# Recognizing a mixed helical surface on a DUF2805 protein

The site on this DUF2805 domain-containing protein, from unclassified Pelagibacteraceae, posed a problem of mixed chemistry. Its largely helical surface set tyrosines and histidines among acidic and basic side chains, so an antibody Fv had to cover rings while accommodating charges of both signs.

Target sequence: MLDVYNLMKYLTPYELDHLKHLAHNDHIPYEEINNHYKIDESDLKNLMRFLLNDQDYLNWKKIYKKNKSNMKSR

Starting design: VH: EVQLVESGGGLVKPGGSLRLSCAASGFTFSDYEMNWVRQAPGKGLEWVGRIENKPRGYPTDYAAPVKGRFTISRDDSKNTLYLQMNSLKSEDTAVYYCTTLVFDESSGVWFDYWGQGTLVTVSS VL: QSVLTQPPSVSGAPGQRVTISCTGSSSINISNKDVYWYQQLPGTAPKLIIYGNSNRPSGVPDRFSASKSGPSASLAITGLQAEDEADYYCQSYKFGSSLSLVFGTGTKVTVL

Folding the sequences together gives this model.
Amino acid sequence: MLDVYNLMKYLTPYELDHLKHLAHNDHIPYEEINNHYKIDESDLKNLMRFLLNDQDYLNWKKIYKKNKSNMKSR
Amino acid sequence: EVQLVESGGGLVKPGGSLRLSCAASGFTFSDYEMNWVRQAPGKGLEWVGRIENKPRGYPTDYAAPVKGRFTISRDDSKNTLYLQMNSLKSEDTAVYYCTTLVFDESSGVWFDYWGQGTLVTVSS
Amino acid sequence: QSVLTQPPSVSGAPGQRVTISCTGSSSINISNKDVYWYQQLPGTAPKLIIYGNSNRPSGVPDRFSASKSGPSASLAITGLQAEDEADYYCQSYKFGSSLSLVFGTGTKVTVL
């Protein structure tokens, strides 16, 4: 498990806010997030669990799984 | 205790150059982005630019009015942030602050820190 | 360049409520971005009083509050006190190929 506090220092407060808004509004694929921020998938999930309330996290995770599945079927 | 202390301000003629320093202590300097913010006498705050932390490889960003004339750098071994100002203009006259947001692991929140500022006067 | 627009001044008597608006423009849209608020007492460096749209740092009185609705953010000071007389700045950012921070034009709060 990567330390969430190290992730909080790795990104700026403004980049953390950008990730929260992507989660709410755009549901961007993991590959785009990794290309921009260079964080792996487990770190992204841990960070989103920390940044989002329980309801928003479950919603993000559901749509994230759906988008990942759609990418594979193409 | 976190401290930021600017130095290097002074009087300079238009077209001249000046280098500001910001000495940091009380936090792991290499972990944090640093910003320069200026304030002309009697005016508002204006962002000048920033430099990212060591893990991110030190990319910089600048406000349009200073881009190409100002250069931000840092020396993490000396816990020092720098602002090299070239081709100075009268509109660059301001108090220059270094500032950052530091993540406090014990409380899980961000705190802002500012230096006291250093005055740069560009006048003929 | 890009600025966030604030009223130049607001005033109120002790105990009253004042509000300060912070509005984006075509060059900076704050609808989907966190807004920060700073207090600058005369002769001092700014101090953060609101982060993440509505959160107060430790030690900031709860008579300071903030909210954001669409393209506009608002700082409210209730129970206005003499020591609240200061300049107040909102701050947000533009994020694209590079990051830039954007301060508001500033508001002087006068206690009558």
């Amino acid at each position: 498990m990567l330390d969430v506090y190290n992730l909080m220092k790795y990104l700026t407060p403004y980049e953390l806010d950008h990730l929260k808004h992507l989660a709410h509004n755009d549901h961007i694929p993991y590959e785009e997030i990794n290309n921009h921020y260079k964080i792996d998938e487990s770190d992204l999930k841990n960070l989103m669990r920390f940044l989002l309330n329980d309801q928003d996290y479950l919603n993000w995770k559901k749509i994230y799984k759906k988008n990942k599945s759609n990418m594979k079927s193409r | 205790e976190v401290q930021l202390v600017e130095s290097g301000g002074g009087l300079v003629k238009p077209g001249g150059s000046l280098r500001l320093s910001c000495a940091a202590s009380g936090f792991t300097f290499s972990d944090y982005e640093m910003n320069w913010v200026r304030q002309a006498p009697g005016k508002g705050l204006e962002w000048v630019g920033r430099i990212e932390n060591k893990p991110r490889g030190y990319p910089t960003d600048y406000a349009a009015p200073v881009k190409g004339r100002f250069t931000i750098s840092r020396d993490d071994s000396k816990n020092t942030l720098y602002l090299q100002m070239n081709s100075l203009k009268s509109e660059d006259t301001a108090v220059y602050y270094c500032t950052t947001l530091v993540f406090d692991e014990s409380s899980g929140v961000w705190f802002d820190y500012w230096g006291q500022g250093t005055l740069v006067t560009v006048s003929s | 360049q890009s600025v966030l627009t604030q009223p130049p001044s607001v005033s109120g008597a002790p105990g009253q409520r004042v509000t300060i608006s912070c509005t984006g423009s075509s060059s900076i849209n704050i609808s989907n971005k966190d807004v920060y608020w700073y207090q600058q007492l005369p002769g001092t460096a700014p101090k953060l009083i609101i982060y993440g749209n509505s959160n107060r740092p430790s030690g900031v009185p709860d008579r300071f509050s903030a909210s954001k609705s669409g393209p506009s953010a608002s700082l409210a000071i209730t129970g206005l006190q003499a020591e609240d007389e200061a300049d107040y700045y909102c701050q947000s950012y533009k994020f694209g190929s590079s990051l830039s921070l954007v301060f508001g034009t500033g508001t002087k709060v006068t206690v009558l």

All structures and binding outcomes were computed, and none had experimental support. Numbering ran sequentially along each chain. Binder residues are marked VH or VL, and unmarked residues belong to the target. Each candidate was compared with the working design, the best obtained up to that point.

## Candidate 1

VL tyrosine 93 to aspartate replaced a CDR-L3 ring that lay against Tyr14 and Asp17 and hydrogen-bonded to the latter. The mutation was predicted to disfavor binding strongly and was dropped. No reliable pose emerged. Losing the ring and placing a carboxylate beside Asp17 probably both hurt.

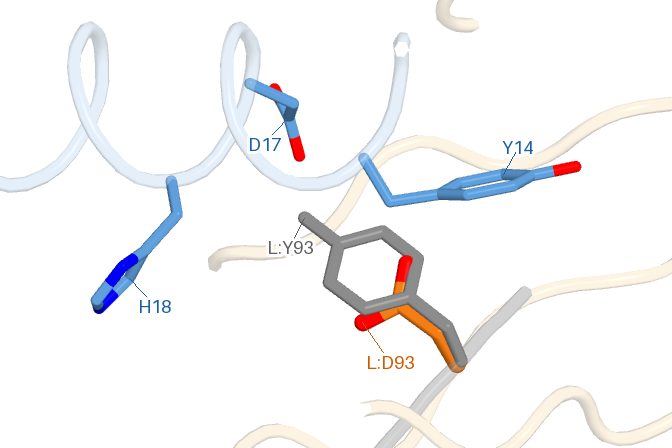
VL tyrosine 93 to aspartate, overlaid on the earlier pose near Tyr14, Asp17 and His18, with the old side chain gray, the new one orange and target residues blue. These views use one predicted model apiece and draw its polar contacts as dashes; a bond that most other predictions lack is treated as absent in the text.

## Candidate 2

VH aspartate 31 to serine altered a CDR-H1 residue that formed a salt bridge with Lys9. Predicted binding was on par with the working design, which stood. Serine still touched Lys9, and the charge pair seemed dispensable, perhaps because VH Glu105 also paired with that lysine.

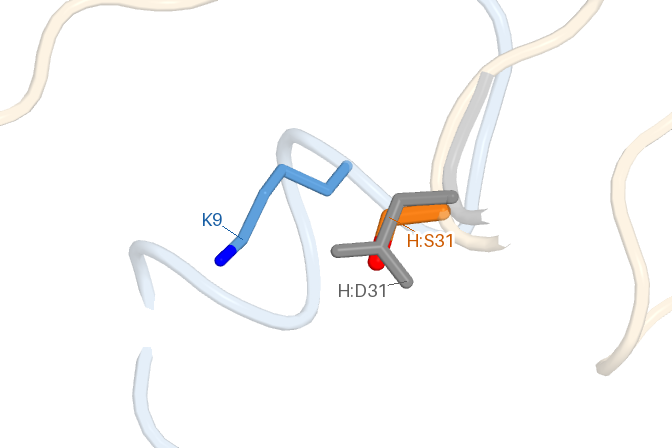
VH aspartate 31 to serine, beside Lys9.

## Candidate 3

VH glycine 108 to threonine added a side chain at a CDR-H3 position with no lasting target contact. The predicted change in binding was an increase, and this became the working design. Threonine rested against Tyr5 and Phe50, presumably covering aromatic surface that glycine could not reach.

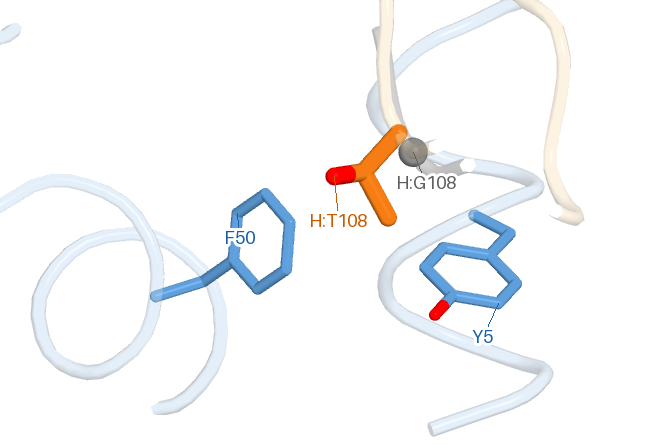
VH glycine 108 to threonine, with Tyr5 and Phe50.

## Candidate 4

VL aspartate 34 to asparagine came with VL leucine 99 to lysine. The CDR-L1 aspartate had touched Asp17 and made a backbone hydrogen bond to it despite their like charges, while the CDR-L3 leucine had touched Tyr14. Predicted binding went down, and neither was kept.

VL Asn34 hydrogen-bonded to Asp17 and VL Lys99 formed a salt bridge with Glu15, but position 99 left Tyr14 and VL Tyr93 stopped packing against Asp17. The polar gains may not have repaid the lost packing.

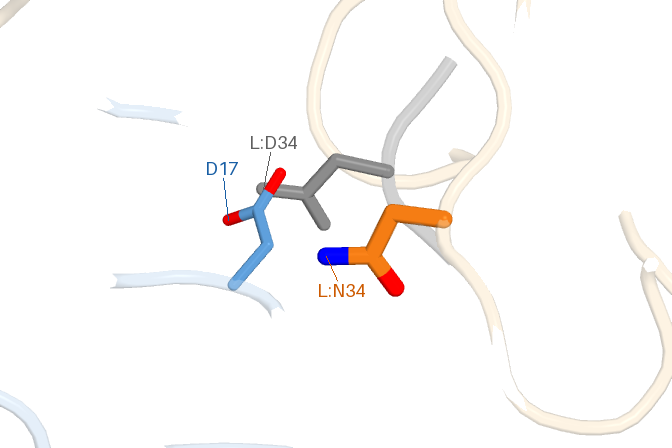
VL aspartate 34 to asparagine, beside Asp17.

## Candidate 5

VH glutamate 52 to glutamine accompanied VL leucine 99 to isoleucine. The CDR-H2 glutamate had sat close to Glu15, and the leucine against Tyr14. The modelled grip tightened, and both were carried forward.

VH Gln52 only grazed Thr12 and Glu15, while VL Ile99 touched both Tyr14 and Glu15. Relief of charge repulsion and a better nonpolar fit were both plausible, but could not be separated.

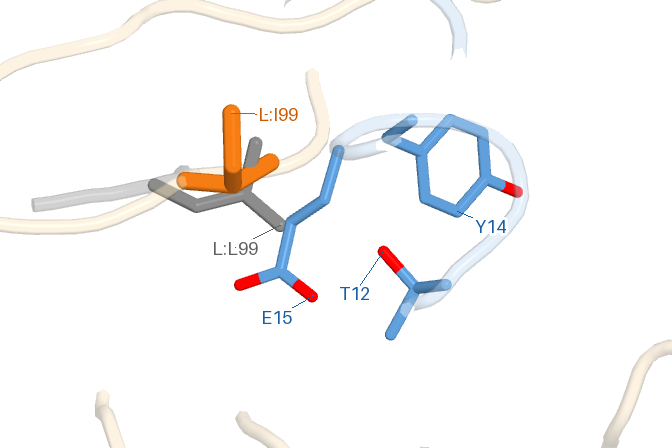
VL leucine 99 to isoleucine, with Thr12, Tyr14 and Glu15.

## Candidate 6

VL aspartate 34 to glycine removed the side chain beside Asp17, and VL isoleucine 99 to leucine reversed the mutation next to Tyr14 and Glu15. The pair was predicted to disfavor binding and was discarded.

Glycine scarcely reached Asp17, leucine kept only Tyr14, and VL Tyr93 lost its hydrogen bond to Asp17. Thinner contact in either loop could have been responsible.

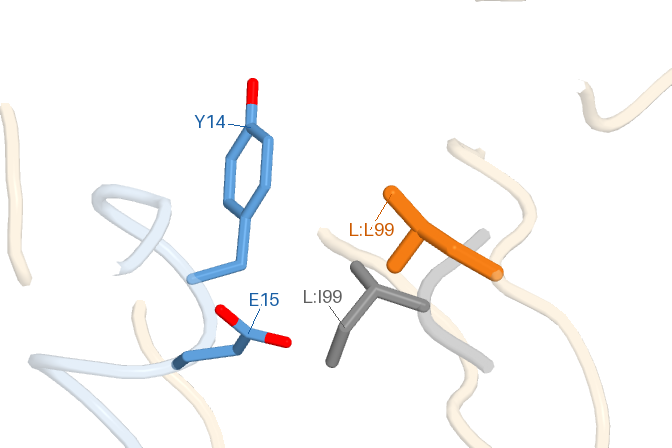
VL isoleucine 99 to leucine, with Tyr14 and Glu15.

## Candidate 7

VH threonine 108 to arginine was paired with VL leucine 101 to tyrosine. The threonine had touched Tyr5 and Phe50, and the CDR-L3 leucine Tyr14. The candidate was predicted to be far inferior to the working design and was set aside.

Both new residues kept those partners, and arginine added a hydrogen bond to Tyr5. However, VL Ile99 lost Tyr14 and VL Tyr93 lost a hydrogen bond to the His18 backbone. Either larger side chain may have crowded the interface.

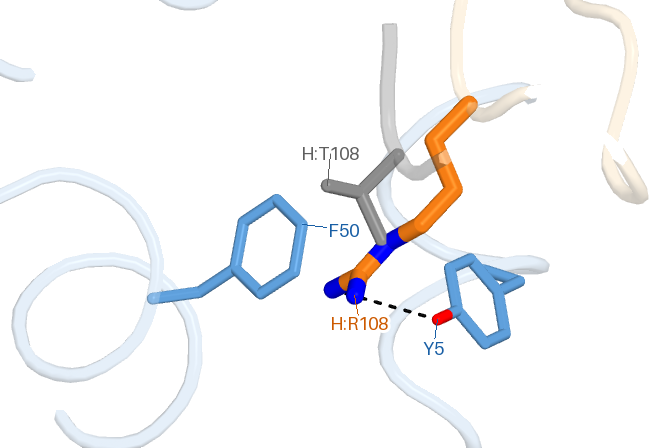
VH threonine 108 to arginine, with Tyr5 and Phe50.

## Candidate 8

VH tyrosine 32 to aspartate and VL tyrosine 93 to asparagine removed two rings. The first, in CDR-H1, had lain against Lys9. The second had touched Tyr14, Asp17 and His18, hydrogen-bonding to Asp17 and the His18 backbone. The computed change in binding was a decrease, so both tyrosines stayed.

VH Asp32 found no stable partner, and VH Asp31 lost its salt bridge with Lys9. VL Asn93 still touched Tyr14 and bonded to Asp17 but lost His18, suggesting that a small amide could do only part of the tyrosine's job.

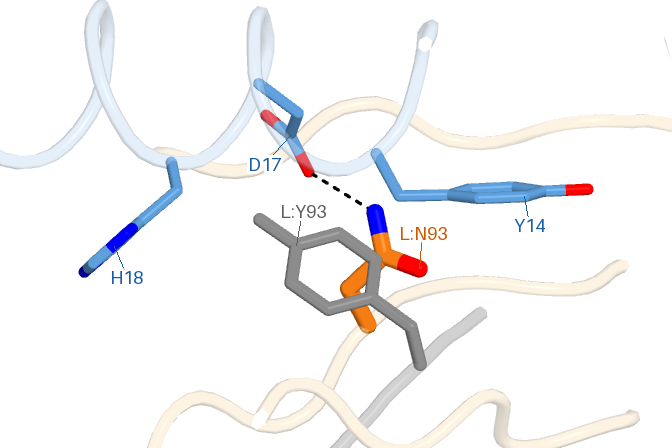
VL tyrosine 93 to asparagine, with Tyr14, Asp17 and His18.

## Candidate 9

VH phenylalanine 103 to methionine came with VL glutamine 91 to isoleucine. The CDR-H3 ring had covered Tyr5, Met8 and Lys9, and the CDR-L3 glutamine had touched and hydrogen-bonded to Tyr14. Expected binding fell, and the working design stood.

Methionine kept the ring's partners, but isoleucine lost Tyr14, and the salt bridge from VH Glu105 to Lys9 disappeared. Either lost polar interaction might have mattered.

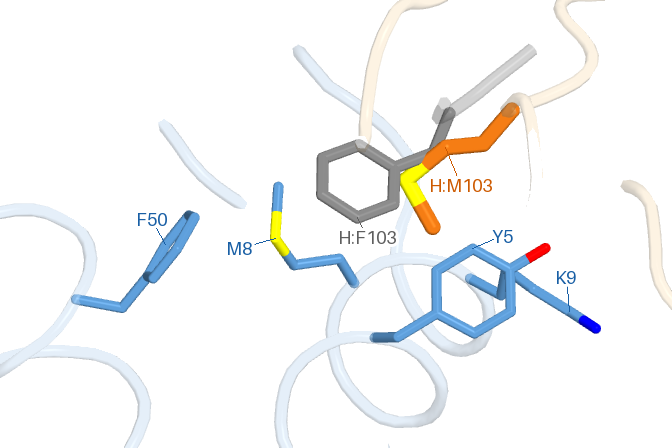
VH phenylalanine 103 to methionine, with Tyr5, Met8, Lys9 and Phe50.

## Candidate 10

VL leucine 101 to glutamine made a nonpolar neighbor of Tyr14 polar. The predicted grip loosened greatly, and leucine was retained. Glutamine hardly met Tyr14, VL Tyr93 lost Asp17, and VL Asn32 lost His21. Since tyrosine here had also appeared in a poor candidate, the position probably needed leucine's size as well as its hydrophobicity.

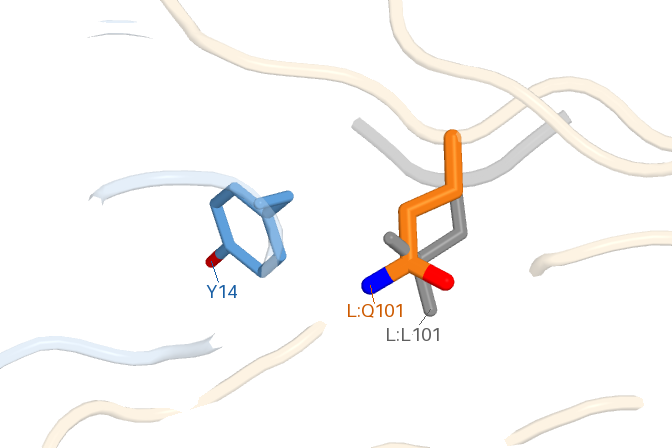
VL leucine 101 to glutamine, beside Tyr14.

## Candidate 11

VL aspartate 34 to tyrosine, beside Asp17, was combined with VL isoleucine 99 to leucine, beside Tyr14 and Glu15. Together they were predicted to disfavor binding and were not adopted.

The new ring touched Asp17 and His21, but leucine only brushed Tyr14, and VL Tyr93 lost both its hydrogen bonds. Every replacement of VL Asp34 had coincided with weaker contact between VL Tyr93 and Asp17, hinting at a supporting role, although position 99 had changed each time too.

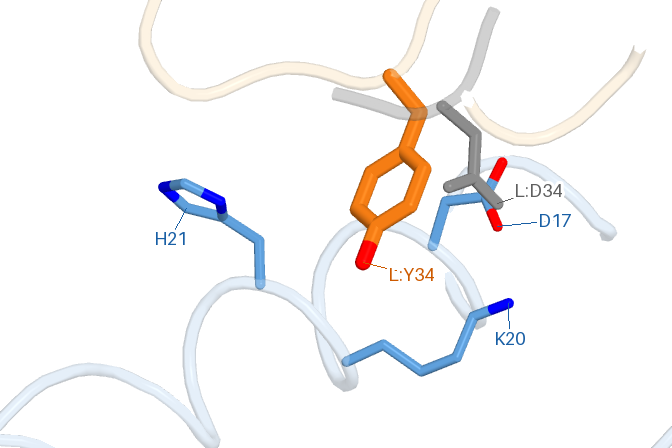
VL aspartate 34 to tyrosine, with Asp17, Lys20 and His21.

## Candidate 12

VH glutamate 33 to alanine and VL phenylalanine 95 to serine shortened two side chains. The CDR-H1 glutamate had touched Thr12, and the CDR-L3 ring His18 and His36. Predicted binding was superior, and this became the working design.

Alanine barely reached Thr12, serine kept His18, and VL Ile99 shifted from Tyr14 to His18. These contacts did not readily explain the gain. Removing an acid from the vicinity of Glu15 may have helped, as may removing bulk near His18.

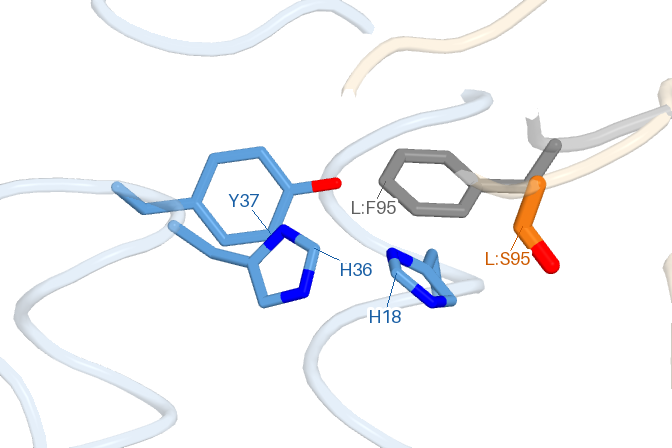
VL phenylalanine 95 to serine, with His18, His36 and Tyr37.

## Candidate 13

VL isoleucine 28 to asparagine, in CDR-L1, accompanied VL serine 98 to glycine, in CDR-L3. Neither original residue had a persistent target contact. Essentially no change in binding was predicted, and neither mutation was kept. The replacements also stayed clear of the target, which probably explained the indifference.

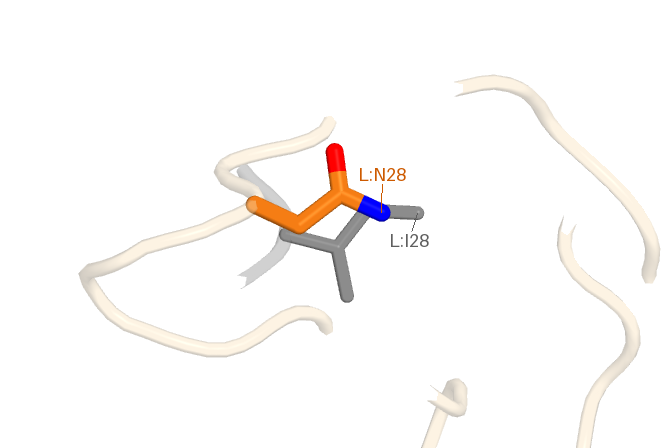
VL isoleucine 28 to asparagine, with no target residue near enough to draw.

## Candidate 14

VH phenylalanine 103 to leucine replaced the ring over Tyr5, Met8 and Lys9. Computed binding went down, so phenylalanine remained. Leucine kept all three partners and added a backbone hydrogen bond to Tyr5, but VH Glu105 lost its salt bridge with Lys9, as in the methionine candidate. The ring may have helped hold that lysine in place.

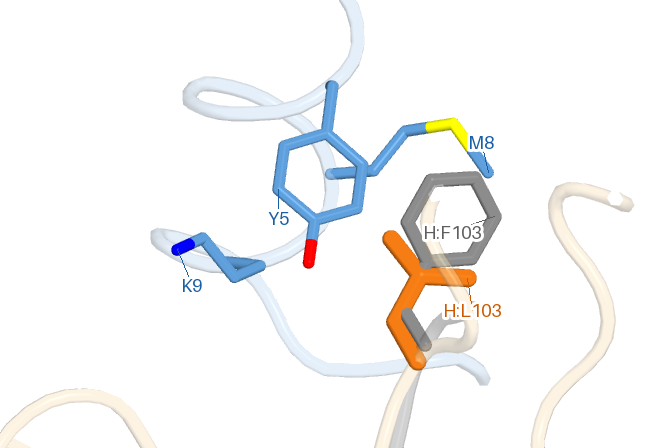
VH phenylalanine 103 to leucine, with Tyr5, Met8 and Lys9.

## Candidate 15

VL serine 98 to glycine, now alone, altered a residue that did not steadily engage the target. The modelled grip stayed about as it was, as did the working design. Glycine formed no lasting contact either, so the serine side chain apparently contributed little.

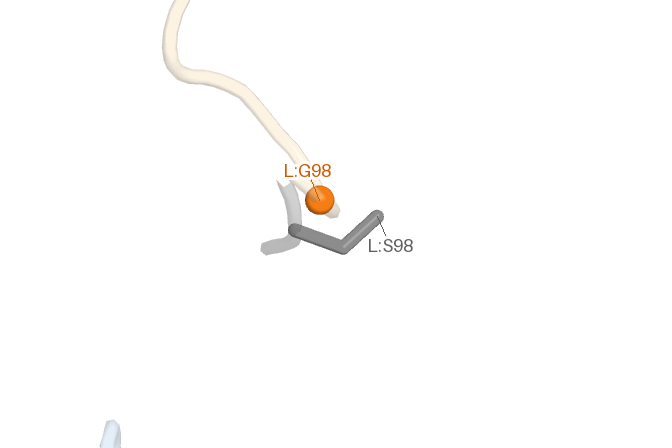
VL serine 98 to glycine, with no target residue close enough to show.

## Candidate 16

VH tyrosine 32 to phenylalanine, against Lys9, came with VH threonine 108 to proline, against Tyr5 and Phe50. The pair was predicted to be binding-neutral and was not carried forward.

Phenylalanine kept Lys9, while proline kept Tyr5 but lost Phe50. Unless opposing effects cancelled, the tyrosine hydroxyl was unnecessary and another compact residue could serve at position 108.

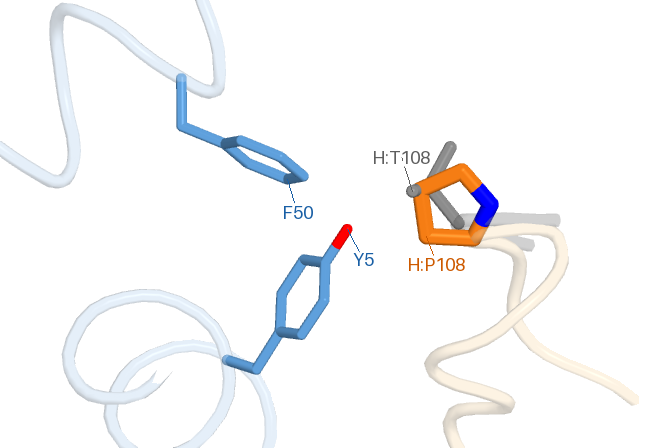
VH threonine 108 to proline, with Tyr5 and Phe50.

## Candidate 17

VL serine 97 to isoleucine enlarged a CDR-L3 residue that had just brushed His36. Predicted binding was far inferior, and serine stayed. Isoleucine packed against His36 and made a backbone hydrogen bond to it, while VH Phe103 lost Lys9. The contacts did not account for so large a penalty, though the added bulk might have displaced the binder.

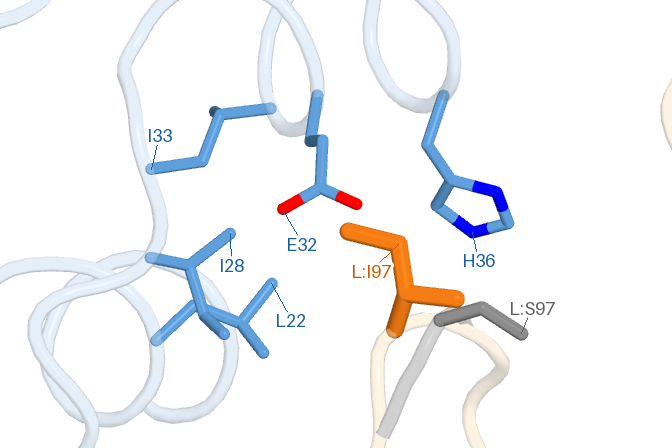
VL serine 97 to isoleucine, with the old binder overlaid on the new pose near the target's Leu22, Ile28, Glu32, Ile33 and His36.

## Candidate 18

VH asparagine 53 to isoleucine was paired with VL glutamine 91 to valine. The CDR-H2 asparagine had hydrogen-bonded to the backbone of Lys9 and Tyr10, and the glutamine had touched and bonded to Tyr14. The predicted change in binding was a large decrease, and both were rejected.

No dependable pose was obtained. Neither nonpolar side chain could reproduce the amide hydrogen bonds, a likely cause that could not be assigned to one position.

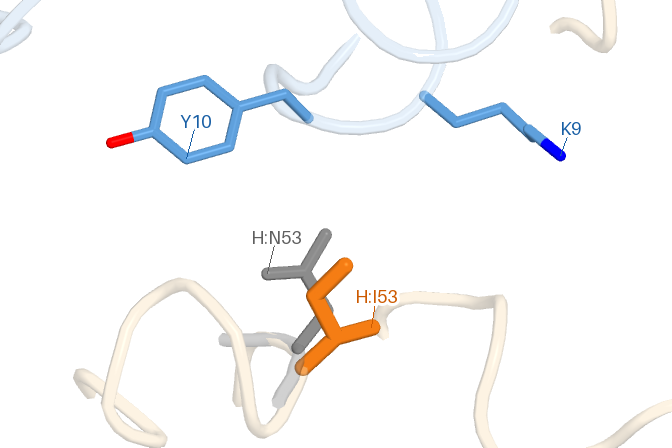
VH asparagine 53 to isoleucine, overlaid on the earlier pose beside Lys9 and Tyr10.

## The resulting design and the preferences of the site

Candidate 12 was the best overall, carrying VH Ala33, Gln52 and Thr108 with VL Ser95 and Ile99. It was predicted to bind far better than the starting design, with moderate confidence in the modelled interface.

Final design: VH: EVQLVESGGGLVKPGGSLRLSCAASGFTFSDYAMNWVRQAPGKGLEWVGRIQNKPRGYPTDYAAPVKGRFTISRDDSKNTLYLQMNSLKSEDTAVYYCTTLVFDESSTVWFDYWGQGTLVTVSS VL: QSVLTQPPSVSGAPGQRVTISCTGSSSINISNKDVYWYQQLPGTAPKLIIYGNSNRPSGVPDRFSASKSGPSASLAITGLQAEDEADYYCQSYKSGSSISLVFGTGTKVTVL

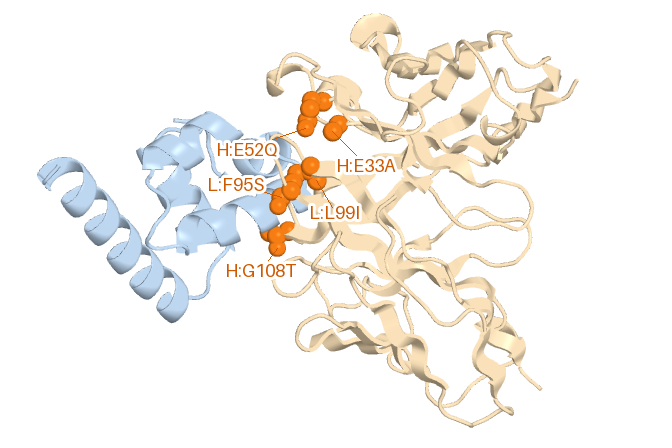
The final complex, with the target pale blue, the binder pale orange and side chains that differ from the start as orange spheres.

Around Tyr14, Asp17 and His18, the predictions favored a hydrogen-bonding aromatic at VL Tyr93 and a medium-sized aliphatic at VL Leu101. Over Tyr5, Met8 and Lys9 they favored the ring of VH Phe103, with a compact residue such as VH Thr108 alongside. VH Trp110 covered Met8 and Pro13, and VH Arg56 paired with Glu15, but neither was varied.

Evidence from paired mutations was less direct. It favored keeping the amides of VH Asn53 and VL Gln91, the ring at VH 32 and the aspartate at VL 34. It also supported neutral residues at VH 33 and 52, serine at VL 95 and isoleucine at VL 99.

The predictions disfavored an acid at VL 93, a polar residue at VL 101, aliphatic replacements at VH 103 and added bulk at VL 97. New hydrogen bonds or salt bridges were no assurance of better predicted binding when existing contacts were lost along the way.